The binder covered a surface of the DUF1801 domain-containing protein from Ideonella alba where strands bearing aromatic side chains and a lysine meet loops carrying two tryptophans and several polar residues. Each effect reported here rests on a computed assessment of a predicted structure, and nothing was measured.

The target sequence was: MAERLDALICEAVPGVSKAVRWNSPMYGIPGQGWFVSFHIFTGFVKLTFFKGTSLRPPPPGGSAQEARWINLVEGALDEEQVLAWIRQAAALPGWGKF

The starting design, a 92-residue minibinder, was: MSPLEEAYDEIERRAEEAGSPAEFTYEEALDIVAEAIEGLPAEFRASRQRFWEAAKRQSRDEGLEGVLHDLFLLIIDYAEAQYERRARRRRQ

Co-folded model of the target and the binder:
Amino acid sequence: MAERLDALICEAVPGVSKAVRWNSPMYGIPGQGWFVSFHIFTGFVKLTFFKGTSLRPPPPGGSAQEARWINLVEGALDEEQVLAWIRQAAALPGWGKF
Amino acid sequence: MSPLEEAYDEIERRAEEAGSPAEFTYEEALDIVAEAIEGLPAEFRASRQRFWEAAKRQSRDEGLEGVLHDLFLLIIDYAEAQYERRARRRRQ
């Protein structure tokens, strides 16, 4: 799943900047910030959009702040929805402008 | 390094060293995070505690992996809050 998520993000945002912090691959655009990350759990991958409250529909998981996420189980990946979220997030201000 | 980043490293280290959940528990990890939040500057404590409680509710059944991920998000959100505070001070 992680390789597929990386491929989807790179396809949606050619030349995207990547980093790994706190065991989580992070993706961002210089001057705009980091917009998405994922973390591998036992049994699923958590895909997190740092400004997820601005996405439509907002991903179902979230904290009190702006981050929203979805837990992705192998074989249940809705790639069209994930791509739609990635494209929206990449068009909006992200976290930690660089 | 913030107290939150130090807590992340400590939890990760203890989780790697533990041979079983009895050697390092979910509740012990939560205590480490709670102490780290109390170590923040006073103006950030209440908002970070609210963030933390909301994140925990969403990840309650995800064990230590969930604690580390929630703490990762807390670190990121805290860094943004600090940046915003500094930006607001410069405008004032």
């Amino acid at each position: 799943m992680a390789e597929r998520l990386d491929a989807l993000i790179c396809e949606a945002v050619p030349g995207v900047s990547k980093a790994v912090r706190w065991n989580s691959p992070m993706y961002g655009i210089p001057g705009q910030g980091w917009f998405v990350s994922f973390h591998i759990f036992t049994g699923f991958v958590k895909l997190t959009f740092f400004k997820g409250t601005s996405l439509r529909p907002p991903p179902p998981g979230g904290s009190a702040q702006e981050a929203r996420w979805i837990n992705l189980v192998e074989g249940a990946l809705d790639e069209e929805q994930v791509l739609a979220w990635i494209r929206q997030a990449a068009a909006l201000p992200g976290w930690g402008k660089f | 390094m913030s107290p939150l980043e130090e807590a992340y490293d400590e939890i990760e280290r203890r989780a790697e060293e533990a041979g079983s959940p009895a050697e390092f528990t979910y509740e012990e990890a939560l205590d480490i995070v709670a102490e780290a939040i109390e170590g923040l500057p006073a103006e950030f404590r209440a908002s970070r505690q609210r963030f933390w409680e909301a994140a925990k509710r969403q990840s309650r059944d995800e064990g230590l992996e969930g604690v580390l991920h929630d703490l990762f998000l807390l670190i990121i959100d805290y860094a943004e809050a600090q940046y915003e505070r500094r930006a607001r001070r410069r405008r004032q």

Helix 4 of the binder supplied most of the interface, from Glu65 against target Phe41 to Glu80 against target Trp95. Helix 1 met target Trp22 and Asn23, while helix 3 lay along the target loop from Gly62 to Gln65. Each trial was made on the best design so far, the current lead.

Introduced into the starting design, F51K produced a gain in predicted binding. On helix 3, Phe51 had rested against target Ser63 and Gln65, and the lysine kept only the Gln65 contact. Binder Gln58 exchanged target Trp69 for Ser63, and binder Leu73 gained target Thr48 and Phe50. A flexible, charged side chain may suit this polar loop better than a phenyl ring. The edit was carried forward.

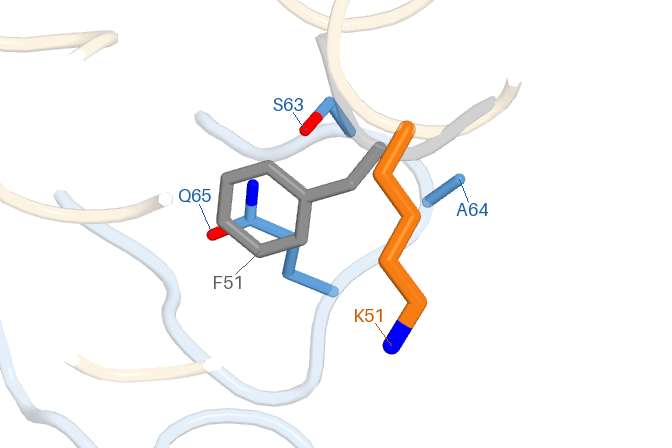
F51K beside target Ser63, Ala64 and Gln65, with the old side chain gray, the new one orange and target residues blue. The close-ups each come from a single predicted structure, whose polar contacts are dashed; some don't hold up in repeat predictions, and the text doesn't count them.

When H69F was introduced into the current lead, predicted binding was greatly weakened. His69, on helix 4, had contacted target His39, Phe41 and Lys46 and formed a hydrogen bond to Thr48, whereas the variant could not be placed reliably on the target. Phenylalanine preserves a ring but cannot make that bond, a plausible reason for the loss.

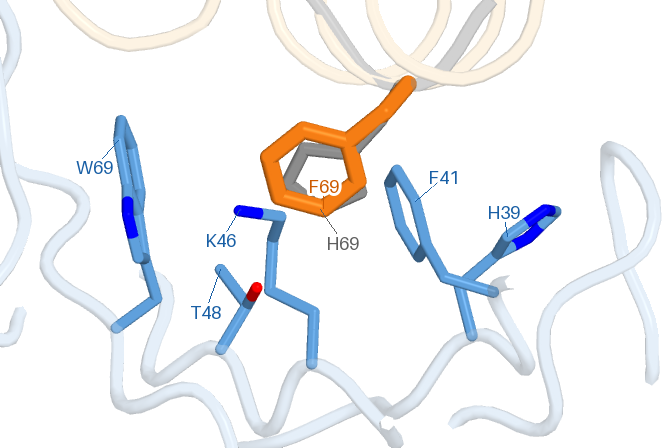
H69F, overlaid on the earlier pose, with target His39, Phe41, Lys46 and Thr48.

In the variant combining E12Q and Q58E, modelled recognition of the target was improved over the current lead. On helix 1, residue 12 gave up its hydrogen bond to target Asn23 and now only grazed it. On helix 3, residue 58 shifted from target Ser63 to Gly62. Binder Ile76 also lost a backbone hydrogen bond to target Trp95. These contacts did not explain the gain, and the trial could not separate the edits. Both were kept.

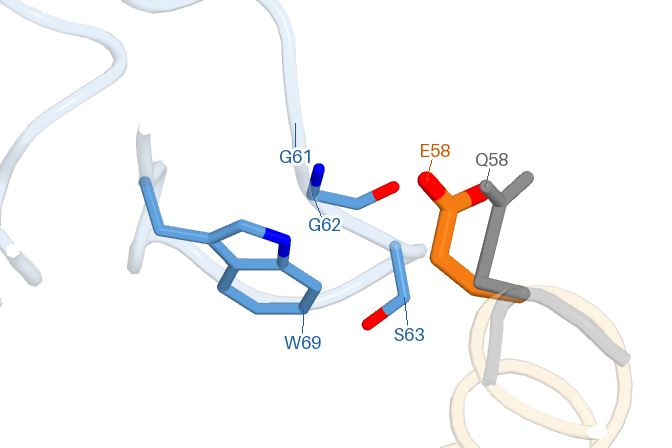
Q58E with target Gly62, Ser63 and Trp69.

The pair L73Y and I76V, both on helix 4, worsened predicted binding sharply. Leu73 had nestled against target Phe50, Ala67 and Trp69, and Ile76 against target Phe50 and Trp95; the variant had no dependable binding mode. Tyrosine may have crowded one site, or valine underfilled the other, but neither was tested alone.

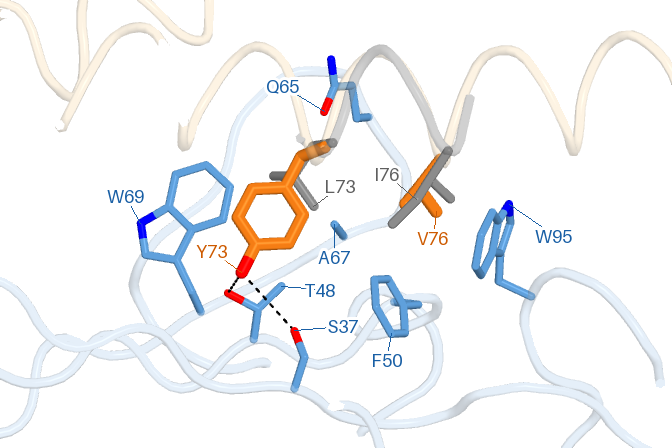
L73Y and I76V with target Phe50, Ala67, Trp69 and Trp95.

Made in the current lead, E62R produced a large loss in computed binding. Glu62, in the loop before helix 4, had lain against target Phe41 and Phe44 and formed a salt bridge with Lys46. With arginine, the binder's placement became uncertain, probably because attraction to that lysine had turned into repulsion.

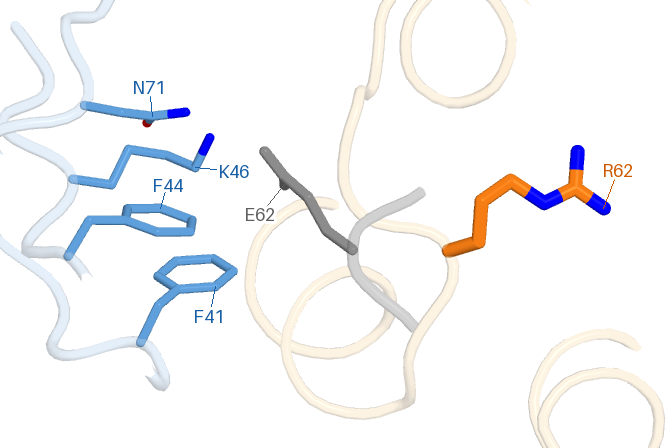
E62R, overlaid on the earlier pose, with target Phe41, Phe44 and Lys46.

When F72T was introduced, predicted binding was improved, and the variant became the current lead. On helix 4, Phe72 had touched target Trp22, Ser24, Met26 and Phe50, of which threonine retained only Trp22. Binder Ile76 now reached that tryptophan as well, while binder Glu5 lost contact with it and binder His69 with target His39. Removing the bulky ring may have let the helix settle more comfortably against Trp22.

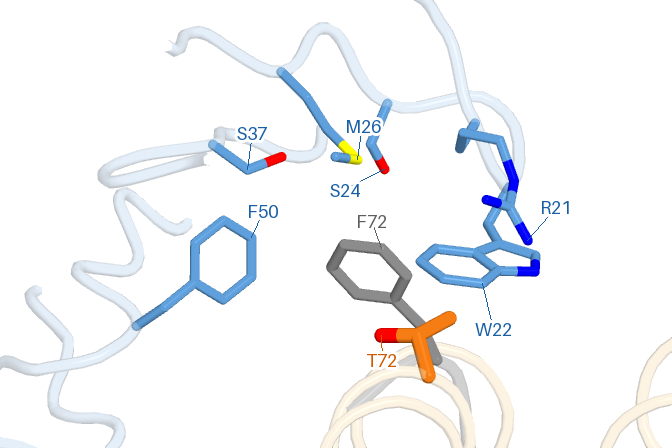
F72T with target Trp22, Ser24, Met26 and Phe50.

In the variant carrying E65W and E80Y, predicted recognition was far poorer than in the current lead. Early in helix 4, Glu65 had contacted target Phe41 and made hydrogen bonds to the backbone and side chain of Thr42. Further along, Glu80 had paired with target Lys51 and leaned on Trp95. No reliable complex emerged with the two aromatic replacements, and the loss of either set of polar interactions could have been responsible.

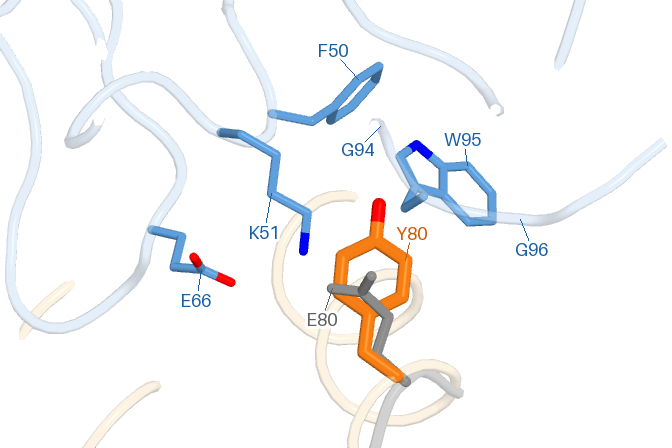
E80Y, overlaid on the earlier pose, with target Lys51, Glu66 and Trp95.

H69F, tried again now that E12Q, Q58E and F72T were present, severely worsened modelled binding. The histidine had still contacted target Phe41 and Lys46 and bonded to Thr48, and its replacement again left the pose unresolved. The apparent need for a polar ring had thus survived the changes around it.

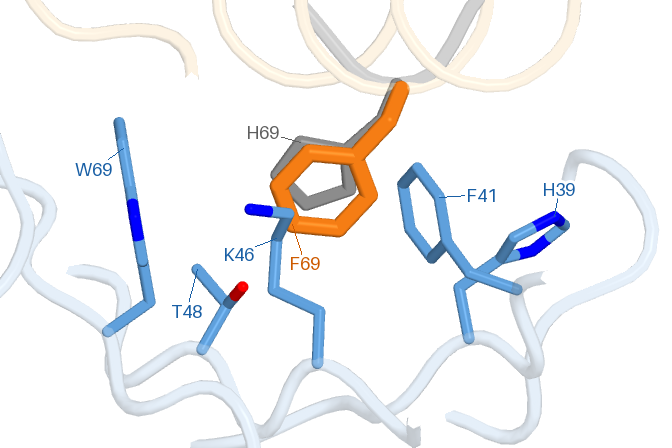
H69F in the Thr72 background, overlaid on the earlier pose, with target Phe41, Lys46 and Thr48.

Introduced into the current lead, I76H produced a steep loss in predicted binding. Histidine kept the isoleucine's contacts with target Trp22, Phe50 and Trp95, and added Met26 and a backbone hydrogen bond to Trp95. The contacts alone therefore did not account for the result. One possibility is that a polar imidazole is costly to bury among these hydrophobic side chains.

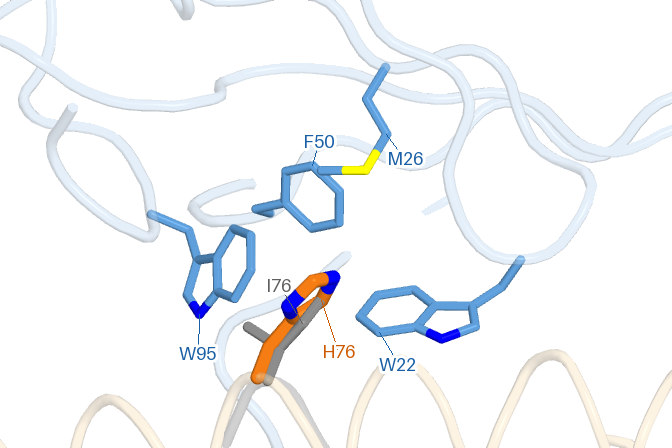
I76H with target Trp22, Met26, Phe50 and Trp95.

When E5G was introduced, computed binding was much weakened. Glu5, on helix 1, had formed a salt bridge with target Arg21, whereas glycine made no consistent contact. The missing charge pair was a likely cause, although glycine may also have loosened the helix.

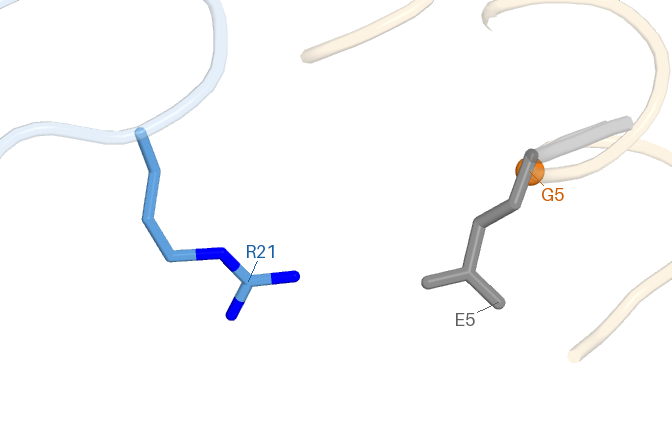
E5G with target Arg21.

In the A54T variant, predicted recognition was about equal to that of the current lead. Ala54, on helix 3, had only brushed target Ala64. Threonine made fuller contact there, but binder Glu58 lost touch with target Trp69. The two changes may have offset each other, and alanine was retained.

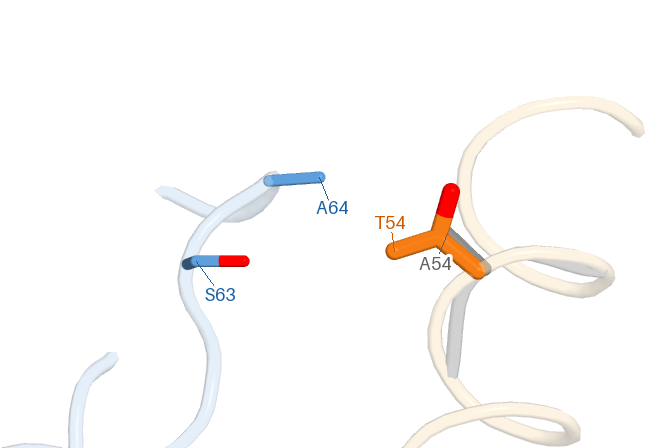
A54T with target Ser63 and Ala64.

Together, G66A and L74I greatly worsened expected binding. Both sites were on helix 4 and marginal to the interface, with Gly66 skimming target Phe41 and Leu74 skimming target Gln65, yet the variant could not be positioned with confidence. Such slight contacts offered little explanation. An added methyl group might lack room, or the β-branched isoleucine might disturb the binder's own packing.

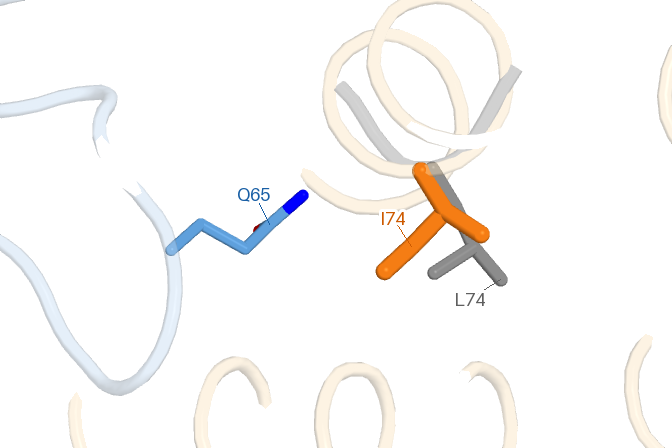
L74I, overlaid on the earlier pose, with target Gln65.

Placed in the current lead, E80L produced a large loss in modelled binding. Leucine stayed against target Trp95 and removed a like-charge approach to target Glu66, but forfeited the salt bridge with target Lys51. Hydrogen bonds also disappeared from binder Glu62 to target Asn71 and from binder Glu65 to the backbone of target Thr42. The salt bridge thus appeared to outweigh the nearby repulsion, perhaps by holding the whole helix in register.

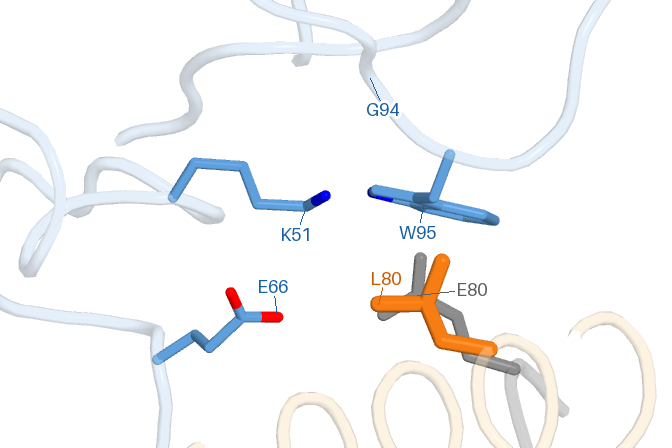
E80L with target Lys51, Glu66 and Trp95.

When A55G and H69Y were introduced together, predicted binding was severely weakened. Ala55, on helix 3, had scarcely reached target Ser63, while His69 had held its hydrogen bond to target Thr48. The variant yielded no trustworthy pose. Given the H69F results, the larger ring at position 69 was the likelier cause, though a glycine within a helix could have contributed.

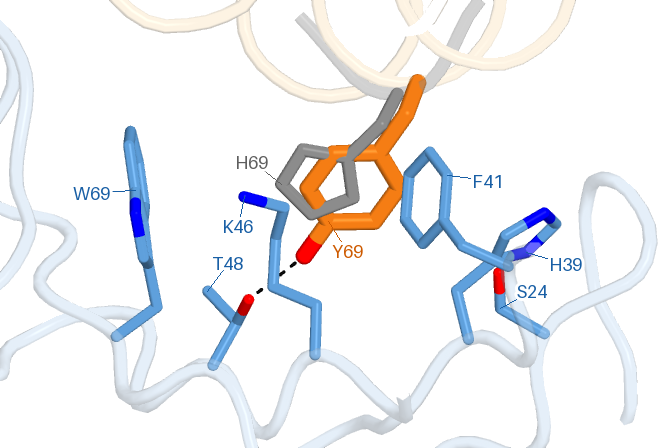
H69Y with target Phe41, Lys46, Thr48 and Trp69.

In the E58Q variant, computed recognition was improved over the current lead, and this return to the starting residue was kept. Both side chains lay against target Trp69, so the contacts did not distinguish them, although a neutral amide may sit more easily beside an indole ring. The result suggested that E12Q had driven the earlier joint gain, with the caveat that F72T had since altered the background.

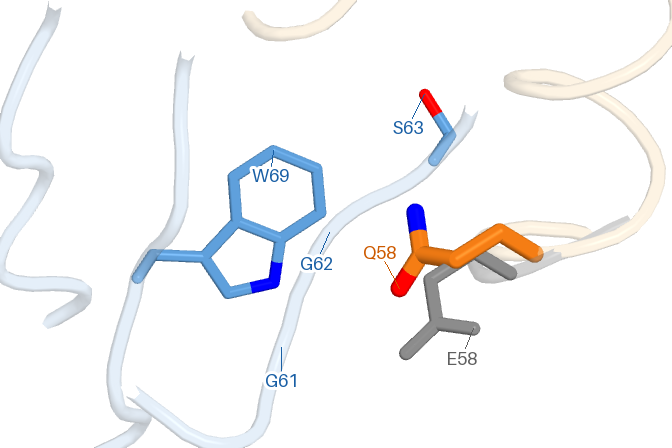
E58Q with target Gly62, Ser63 and Trp69.

The edit I76Y markedly worsened predicted binding. Tyrosine preserved the contacts with target Trp22, Phe50 and Trp95 and added a backbone hydrogen bond to Trp95. Binder Glu5 regained target Trp22, but binder Leu73 lost target Phe50. As with histidine, a ring bearing a polar group seemed to fit this aromatic cluster less well than isoleucine.

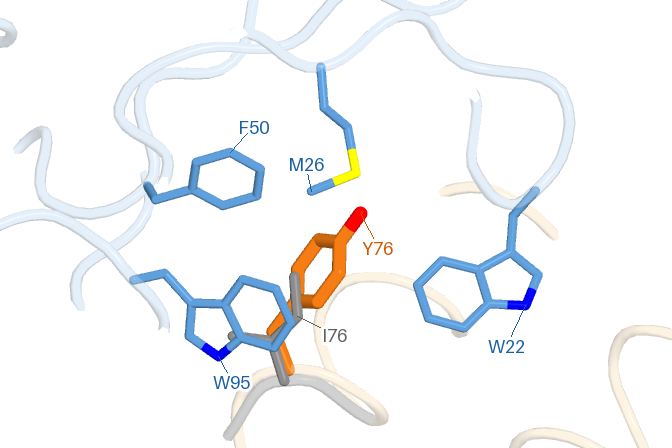
I76Y with target Trp22, Phe50 and Trp95.

The best design overall carried E12Q, F51K and F72T. Its interface was modelled with confidence, and its predicted binding was far better than that of the starting design.

Its sequence was: MSPLEEAYDEIQRRAEEAGSPAEFTYEEALDIVAEAIEGLPAEFRASRQRKWEAAKRQSRDEGLEGVLHDLTLLIIDYAEAQYERRARRRRQ

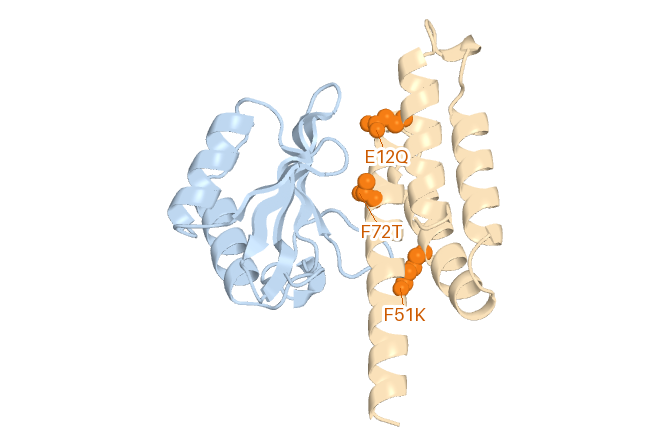
The final complex, with the target pale blue, the binder pale orange and the side chains changed by E12Q, F51K and F72T as orange spheres.

Against this target, the predictions favored a helix with an aliphatic center and polar anchors on either side. Binder Leu73, Ile75 and Ile76 together covered target Trp22, Phe50, Trp69 and Trp95, aided by binder Tyr8 at Trp22, while binder His69 offered a small polar ring to target Thr48. Glutamates were preferred at binder positions 5, 62 and 80, opposite target Arg21, Lys46 and Lys51, respectively. Binder Glu65 bonded to target Thr42, though it was never edited alone. The predictions also preferred lysine at binder position 51 and threonine at 72 to phenylalanine, and glutamine to glutamate at 58 and probably at 12. They disfavored removing or reversing the anchoring charges, replacing His69 with a larger aromatic residue, and putting histidine or tyrosine at position 76, even where this added contacts.